Side-chain replacements in a nanobody against a mouse pyrin domain

The target is the pyrin domain of mouse Pyrin and HIN domain-containing protein 1.

Target sequence: MVNEYKRIVLLTGLMGINDHDFRMVKSLLSKELKLNRMQDQYDRVKIADLMEDKFPKDAGVDQLIKLYKQIPGLGDIANKLKNEKAK

Starting nanobody, numbered sequentially rather than by an antibody scheme: DVQLVESGGGLVQPGGSLRLSCAASGFTSRIRLMGWFRQAPGKEREFIGAIILSDGEIFYAVSVKGRFTISRDNSKNTLYLQMNSLRPEDTAVYYCAAEALGLGGRDSVKIYWGQGTLVTVSS

Here is the predicted structure of the unmutated complex.
């Protein structure tokens, strides 16, 4: 239940995009998550943990949906995230 | 840096069971997550389930929860997927995936994929 949002963020949102797009997403999230110079070593598990800490309930899923809608090629993933959030 | 080899696929009747294996080799000490994905013909790759190795937390897709079970053998660096109550819609190529921190500088985090193993559920 509490882990449902972490599952959606991690497995649909972050594991669902390739390594190139993940690096871009980390860069775009760096301000929100206040990532430091070690961010190249932050894997998808670490980013999901940081998002769980930063964003209550389903807000982390909403952040990814908003972000992915703005990125060419990630619109399908944004739709998957929206569908998974609806339960 | 990490190699993943799936095995255990085959033809099975509806209601049957299969156990898939994924053997990891290479720089396996850097793996932080292992999981299973599948891709049916003409469809997008679908998450099935994953385990976070640091704390053992396991996640399943809603479509397989209660029917599929993930386990691993730490001594062999092997991830398993026990598939029960199989249905025709479970027919797909099943892929093992691992996220690991690679060696060296920038862009060191990668997802590694196996070649896949085919599961066919048909009468």
């Amino acid at each position: 239940m509490v882990n449902e949002y972490k599952r959606i963020v991690l497995l649909t949102g972050l594991m669902g995009i390739n390594d190139h797009d993940f690096r871009m997403v980390k860069s775009l999230l760096s301000k929100e998550l206040k990532l430091n110079r070690m961010q190249d070593q932050y894997d998808r598990v670490k980013i999901a943990d940081l998002m769980e800490d930063k964003f209550p309930k389903d807000a982390g899923v909403d952040q990814l949906i908003k972000l992915y809608k703005q990125i060419p090629g990630l619109g399908d993933i944004a739709n998957k995230l929206k569908n998974e959030k609806a339960k | 840096d990490v190699q993943l080899v799936e095995s255990g696929g085959g033809l099975v009747q509806p209601g049957g069971s299969l156990r898939l294996s994924c053997a990891a080799s290479g720089f396996t000490s850097r793996i932080r997550l292992m999981g299973w994905f599948r891709q049916a013909p003409g469809k997008e790759r679908e998450f099935i389930g994953a385990i976070i190795l640091s704390d053992g937390e396991i996640f399943y897709a809603v479509s397989v929860k209660g029917r599929f079970t993930i386990s691993r053998d730490n001594s062999k660096n092997t991830l398993y997927l026990q598939m029960n109550s199989l249905r025709p819609e479970d027919t797909a190529v099943y892929y093992c995936a691992a996220e690991a921190l690679g060696l060296g500088g920038r862009d060191s985090v990668k997802i590694y994929w196996g070649q896949g193993t085919l599961v066919t559920v048909s009468s």

All the structures and changes in binding described here are computed, and none is measured.

Mutant 1. The predicted binding verdict for I52E+F59L+V109H is much worse than for the parent, the starting nanobody. In the parent's CDR2, Ile52 rests against target Leu10 and Val45, while Phe59 covers target Lys6, Arg7 and Leu11. The mutant docks differently: Glu52 forms a salt bridge with target Arg7, Leu59 retains only that arginine, and position 109 in CDR3 moves from target Gln41 and Asp43 to Val45. A charge probably suits the hydrophobic patch poorly, though the replacements cannot be judged separately.

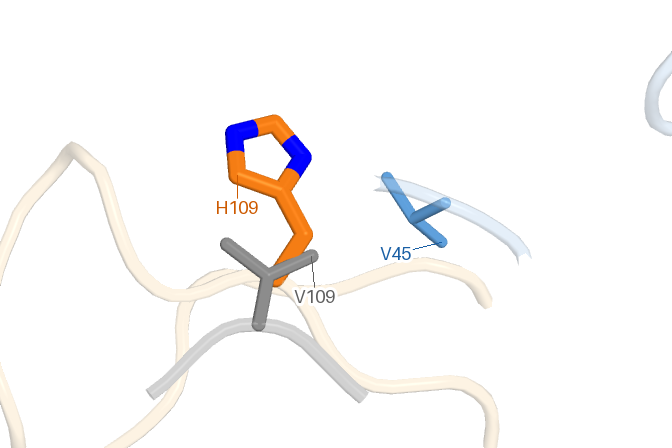
V109H near target Val45, with the old binder laid onto the new pose, the old side chain gray, the new one orange and the target residue blue. These views use one predicted model apiece and draw its polar contacts as dashes; some don't hold up in repeat predictions, and the text doesn't count them.

Mutant 2. The K110R+I111L variant is predicted to bind far less strongly. Both replacements lie in CDR3. Position 110 only grazes target Asp19, whether lysine or arginine. Leu111 keeps the backbone hydrogen bond to target Asp19 and the contact with Arg44, but loses Met15, and binder Ala50 parts from target Leu11. Poorer coverage of these hydrophobic residues may explain the drop.

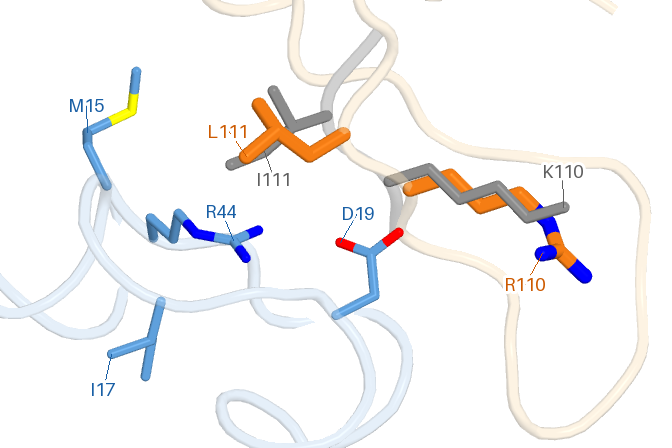
K110R+I111L with target Met15, Ile17, Asp19 and Arg44.

Mutant 3. When introduced into the parent, D107G+I111L impairs modelled binding. Glycine removes the CDR3 carboxylate that pairs with target Arg23. Leu111 again misses target Met15, while binder Leu33 and Ala50 lose target Leu10 and Leu11, respectively. The cost could come from the missing charge pair, the looser packing or both.

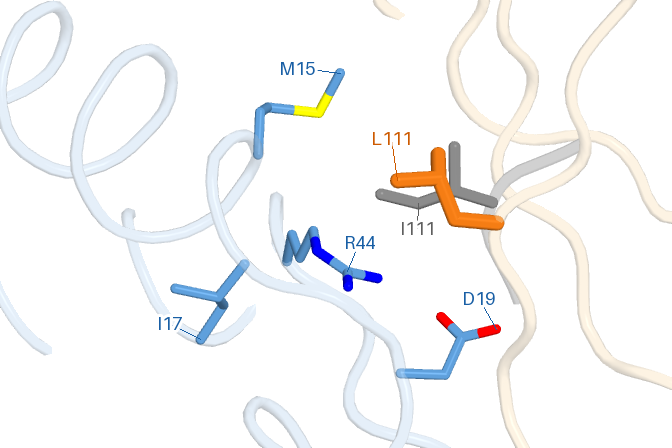
I111L with target Met15, Ile17, Asp19 and Arg44.

Mutant 4. For L33A+K110H+I111Y, the computed verdict is strongly detrimental. The parent's Leu33, in CDR1, nestles among target Leu10, Met15 and Val45, and its Ile111 also touches that methionine. Alanine is probably too short to fill the leucine's space. The mutant cannot be placed reliably on the target, however, so this reasoning rests on the old contacts alone.

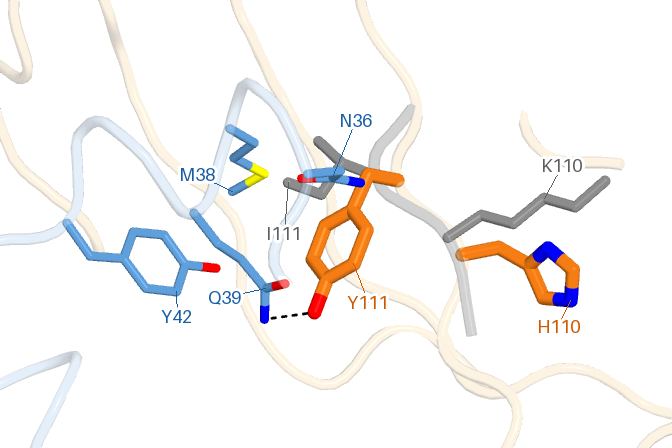
K110H+I111Y near target Asn36, Met38, Gln39 and Tyr42, with the old binder laid onto the new pose.

Mutant 5. Carrying E57Y+F59Q+D107Q, the binder is expected to attach much less firmly. It gives up Glu57 and Asp107, the salt-bridge partners of target Lys6 and Arg23, along with the aromatic ring that lies over target Leu11. Any of these losses might matter, and the new docking is too uncertain to show what the incoming side chains do.

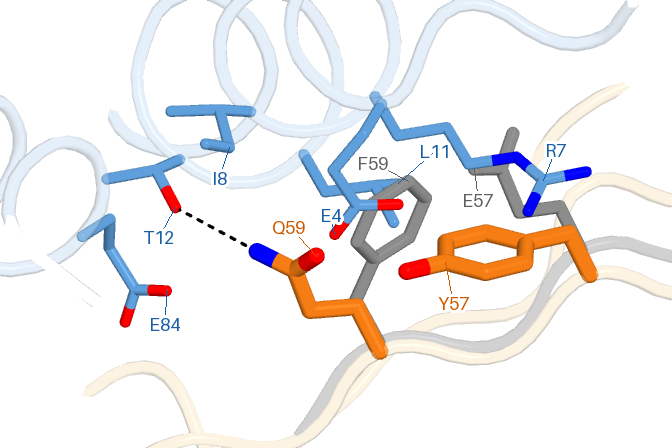
E57Y+F59Q near target Glu4, Arg7, Ile8, Leu11, Thr12 and Glu84, with the old binder laid onto the new pose.

Mutant 6. If E99D+I111N is introduced, the prediction is essentially no change in binding. Although shorter, Asp99 in CDR3 preserves the salt bridge to target Arg44 and the hydrogen bond to its backbone. Asn111 keeps the isoleucine's contacts and adds a hydrogen bond to the same arginine. Elsewhere, salt bridges to target Lys6 and Lys80 disappear, perhaps cancelling any gain. The starting nanobody remains the parent.

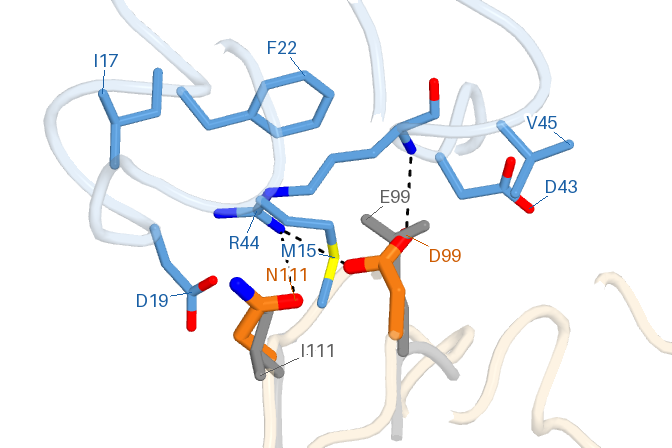
E99D+I111N with target residues including Met15, Asp19, Asp43 and Arg44.

Mutant 7. The predicted binding verdict for R32K+L33I is slightly improved. In CDR1, Lys32 still touches target Asp43 but lacks the arginine's salt bridge, and Ile33 meets target Leu10, Met15 and Val45 just as leucine does. Binder Ser108 gains a hydrogen bond to the backbone of target Asp40. Isoleucine's branching may fit the patch better, but the contacts do not clearly explain the gain. This mutant becomes the parent.

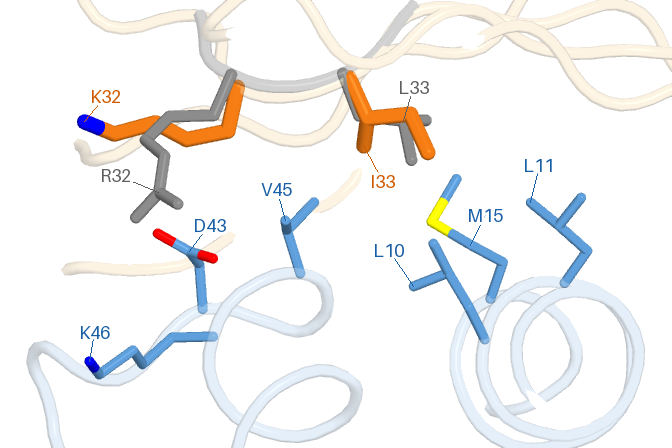
R32K+L33I with target Leu10, Leu11, Met15, Asp43, Val45 and Lys46.

Mutant 8. The R106Y+V109P variant is predicted to bind more strongly. Position 106 in CDR3 stays at the fringe of the interface. Pro109 keeps the valine's contacts with target Gln41 and Asp43 and also reaches Phe22, while binder Phe47 gains target Arg7. Proline restricts the backbone and may hold the loop in a suitable shape, though the tyrosine could contribute too. The gain comes even though binder Asp107 loses its salt bridge to target Arg23. Both replacements pass into the parent.

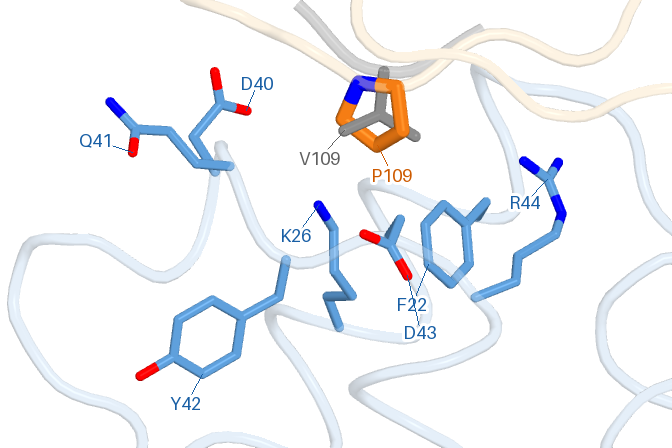
V109P with target residues including Phe22, Gln41 and Asp43.

Mutant 9. When introduced into this parent, L101M+Y106Q+I111Q has little effect on computed binding. Within CDR3, Met101 settles against target Gln41, which leucine only brushes, and Gln106 makes no lasting contact. Gln111 trades packing against target Met15 for a hydrogen bond to its backbone, and binder Phe37 also loses that methionine. Gains and losses appear to balance, and the parent is kept.

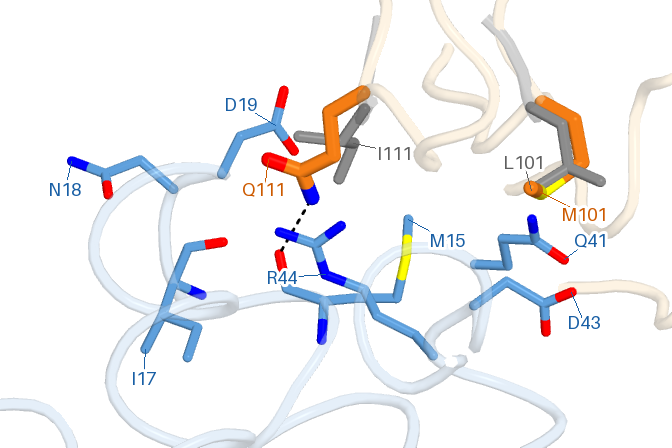
L101M+I111Q with target residues including Met15, Asp19, Gln41 and Arg44.

Mutant 10. For D107P+K110R, the modelled verdict is inconsequential. Pro107 lies against target Gln41, as the aspartate does. Arg110 turns a simple contact with target Asp19 into a salt bridge, while binder Ser108 loses its hydrogen bond to target Asp40. Surface charge pairs often yield little because water already solvates both partners well, which may be the case here. Neither replacement is carried forward.

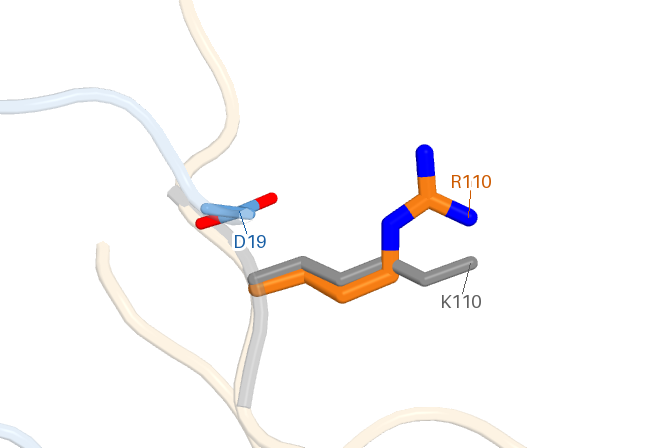
K110R beside target Asp19.

Mutant 11. Carrying E99D+I111Y, the binder is expected to attach less firmly. Asp99 still pairs with target Arg44, but now sits near the negative charge of target Asp19 as well as Asp43. Tyr111 keeps the old contacts and adds a hydrogen bond to the backbone of target Met15, yet binder Phe47 and Ala50 lose target Arg7 and Leu11. Since Asp99 is tolerated in mutant 6, the bulky ring may be shifting the binder, although the parents differ too.

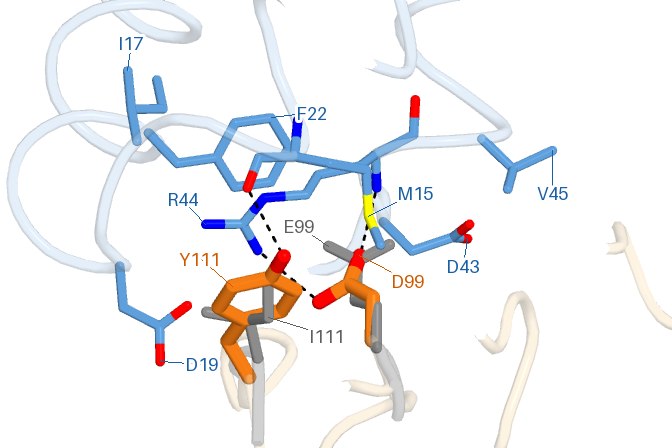
E99D+I111Y with target residues including Met15, Asp19, Asp43 and Arg44.

Mutant 12. If L101K+D107N is introduced, the prediction is impaired binding. Lys101 makes a hydrogen bond to the backbone of target Gln41, while Asn107 almost loses touch with that residue. Further away, binder Lys32, Phe37 and Phe47 separate from target Asp43, Met15 and Arg7, respectively. The new hydrogen bond apparently fails to repay the lost packing.

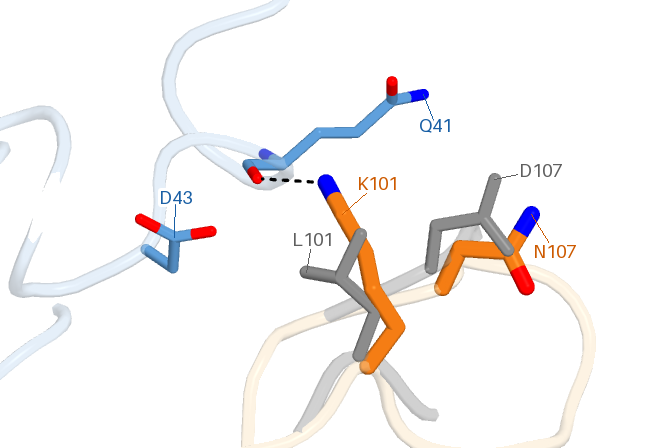
L101K+D107N with target Gln41 and Asp43.

Mutant 13. The computed binding verdict for I33W+D107Y is worse. Trp33 touches target Met15 and Val45 but, despite its size, misses Leu10. Tyr107 adds a main-chain hydrogen bond with target Gln41, while the binder's framework loses contacts with target Met15 and Lys80. Tryptophan may be too large for a site that accommodates leucine or isoleucine.

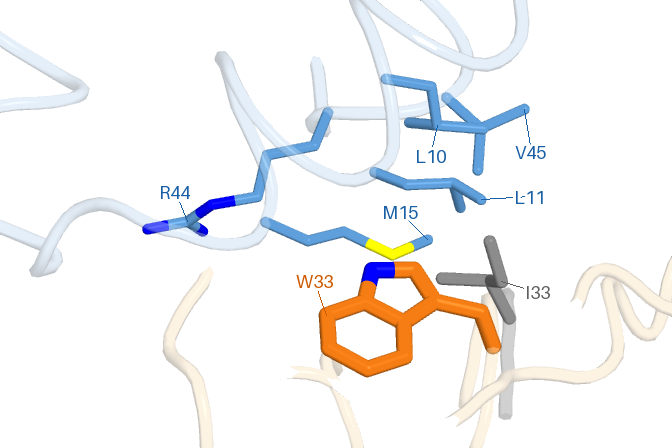
I33W with target Leu10, Leu11, Met15, Arg44 and Val45.

Mutant 14. The K32N+F59V+A97W variant is predicted to bind less strongly. Asn32 gains a hydrogen bond to target Asp43, and Trp97 in CDR3 presses against target Met15, which alanine scarcely reaches. Val59 keeps target Lys6 and Arg7 but loses Leu11, as does binder Ala50. Packing seems to shift toward the methionine at the leucine's expense, though no single replacement can be blamed.

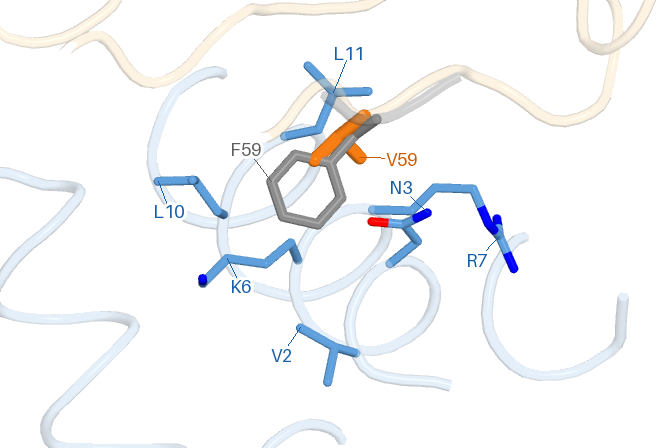
F59V with target Val2, Asn3, Lys6, Arg7, Leu10 and Leu11.

Mutant 15. When introduced into the parent, still mutant 8, D107P+S108I+I111L slightly improves predicted binding. Pro107 stays against target Gln41, and Ile108 gives up the serine's hydrogen bond to target Asp40. Unlike in mutants 2 and 3, Leu111 holds target Met15 along with Arg44 and Asp19, which suggests that its fit depends on the surrounding sequence. No new contact explains the gain, though a stiffer loop might. These replacements are kept.

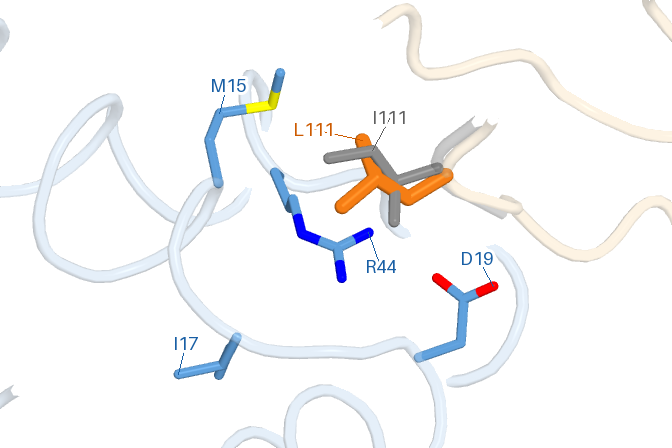
I111L with target Met15, Ile17, Asp19 and Arg44.

Mutant 15 is the best design overall. It carries R32K+L33I+R106Y+D107P+S108I+V109P+I111L, has a confidently modelled interface, and is predicted to bind far better than the starting nanobody.

Final sequence: DVQLVESGGGLVQPGGSLRLSCAASGFTSRIKIMGWFRQAPGKEREFIGAIILSDGEIFYAVSVKGRFTISRDNSKNTLYLQMNSLRPEDTAVYYCAAEALGLGGYPIPKLYWGQGTLVTVSS

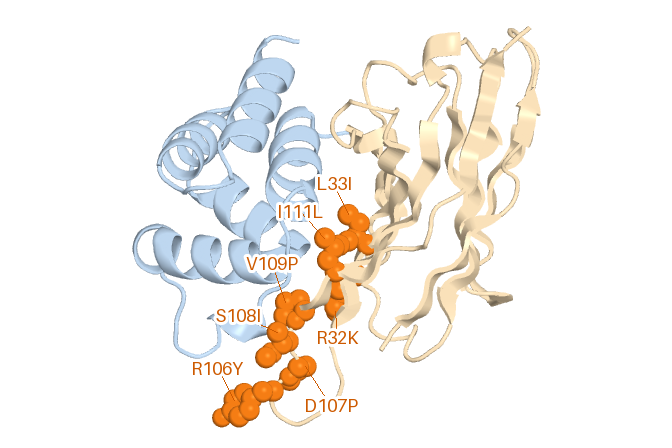
The final complex, with the target pale blue, the binder pale orange and side chains that differ from the start as orange spheres.

The predictions favor a binder that keeps the target's hydrophobic Leu10, Leu11, Met15 and Val45 covered. This means a medium-sized aliphatic side chain at binder position 33, isoleucine at 52 and phenylalanine at 59, supported by Phe37, Phe47 and Ala50. They also favor retaining an acid at position 99 to pair with target Arg44. Binder Glu57 and Glu44 supply further salt bridges, to target Lys6 and Lys80.

In CDR3, the favored design sets prolines at 107 and 109 against the target's Gln41 to Asp43 loop, although each arrives with other replacements and neither earns sole credit. Position 111 bonds to target Asp19 through its backbone and, depending on its neighbors, accepts isoleucine, leucine, asparagine or glutamine beside target Met15 and Arg44.

The predictions disfavor combinations with alanine or tryptophan at binder position 33, glutamate at 52, a smaller nonaromatic residue at 59 or tyrosine at 111. Above all, they argue against adding a hydrogen bond or salt bridge at the cost of the existing hydrophobic packing.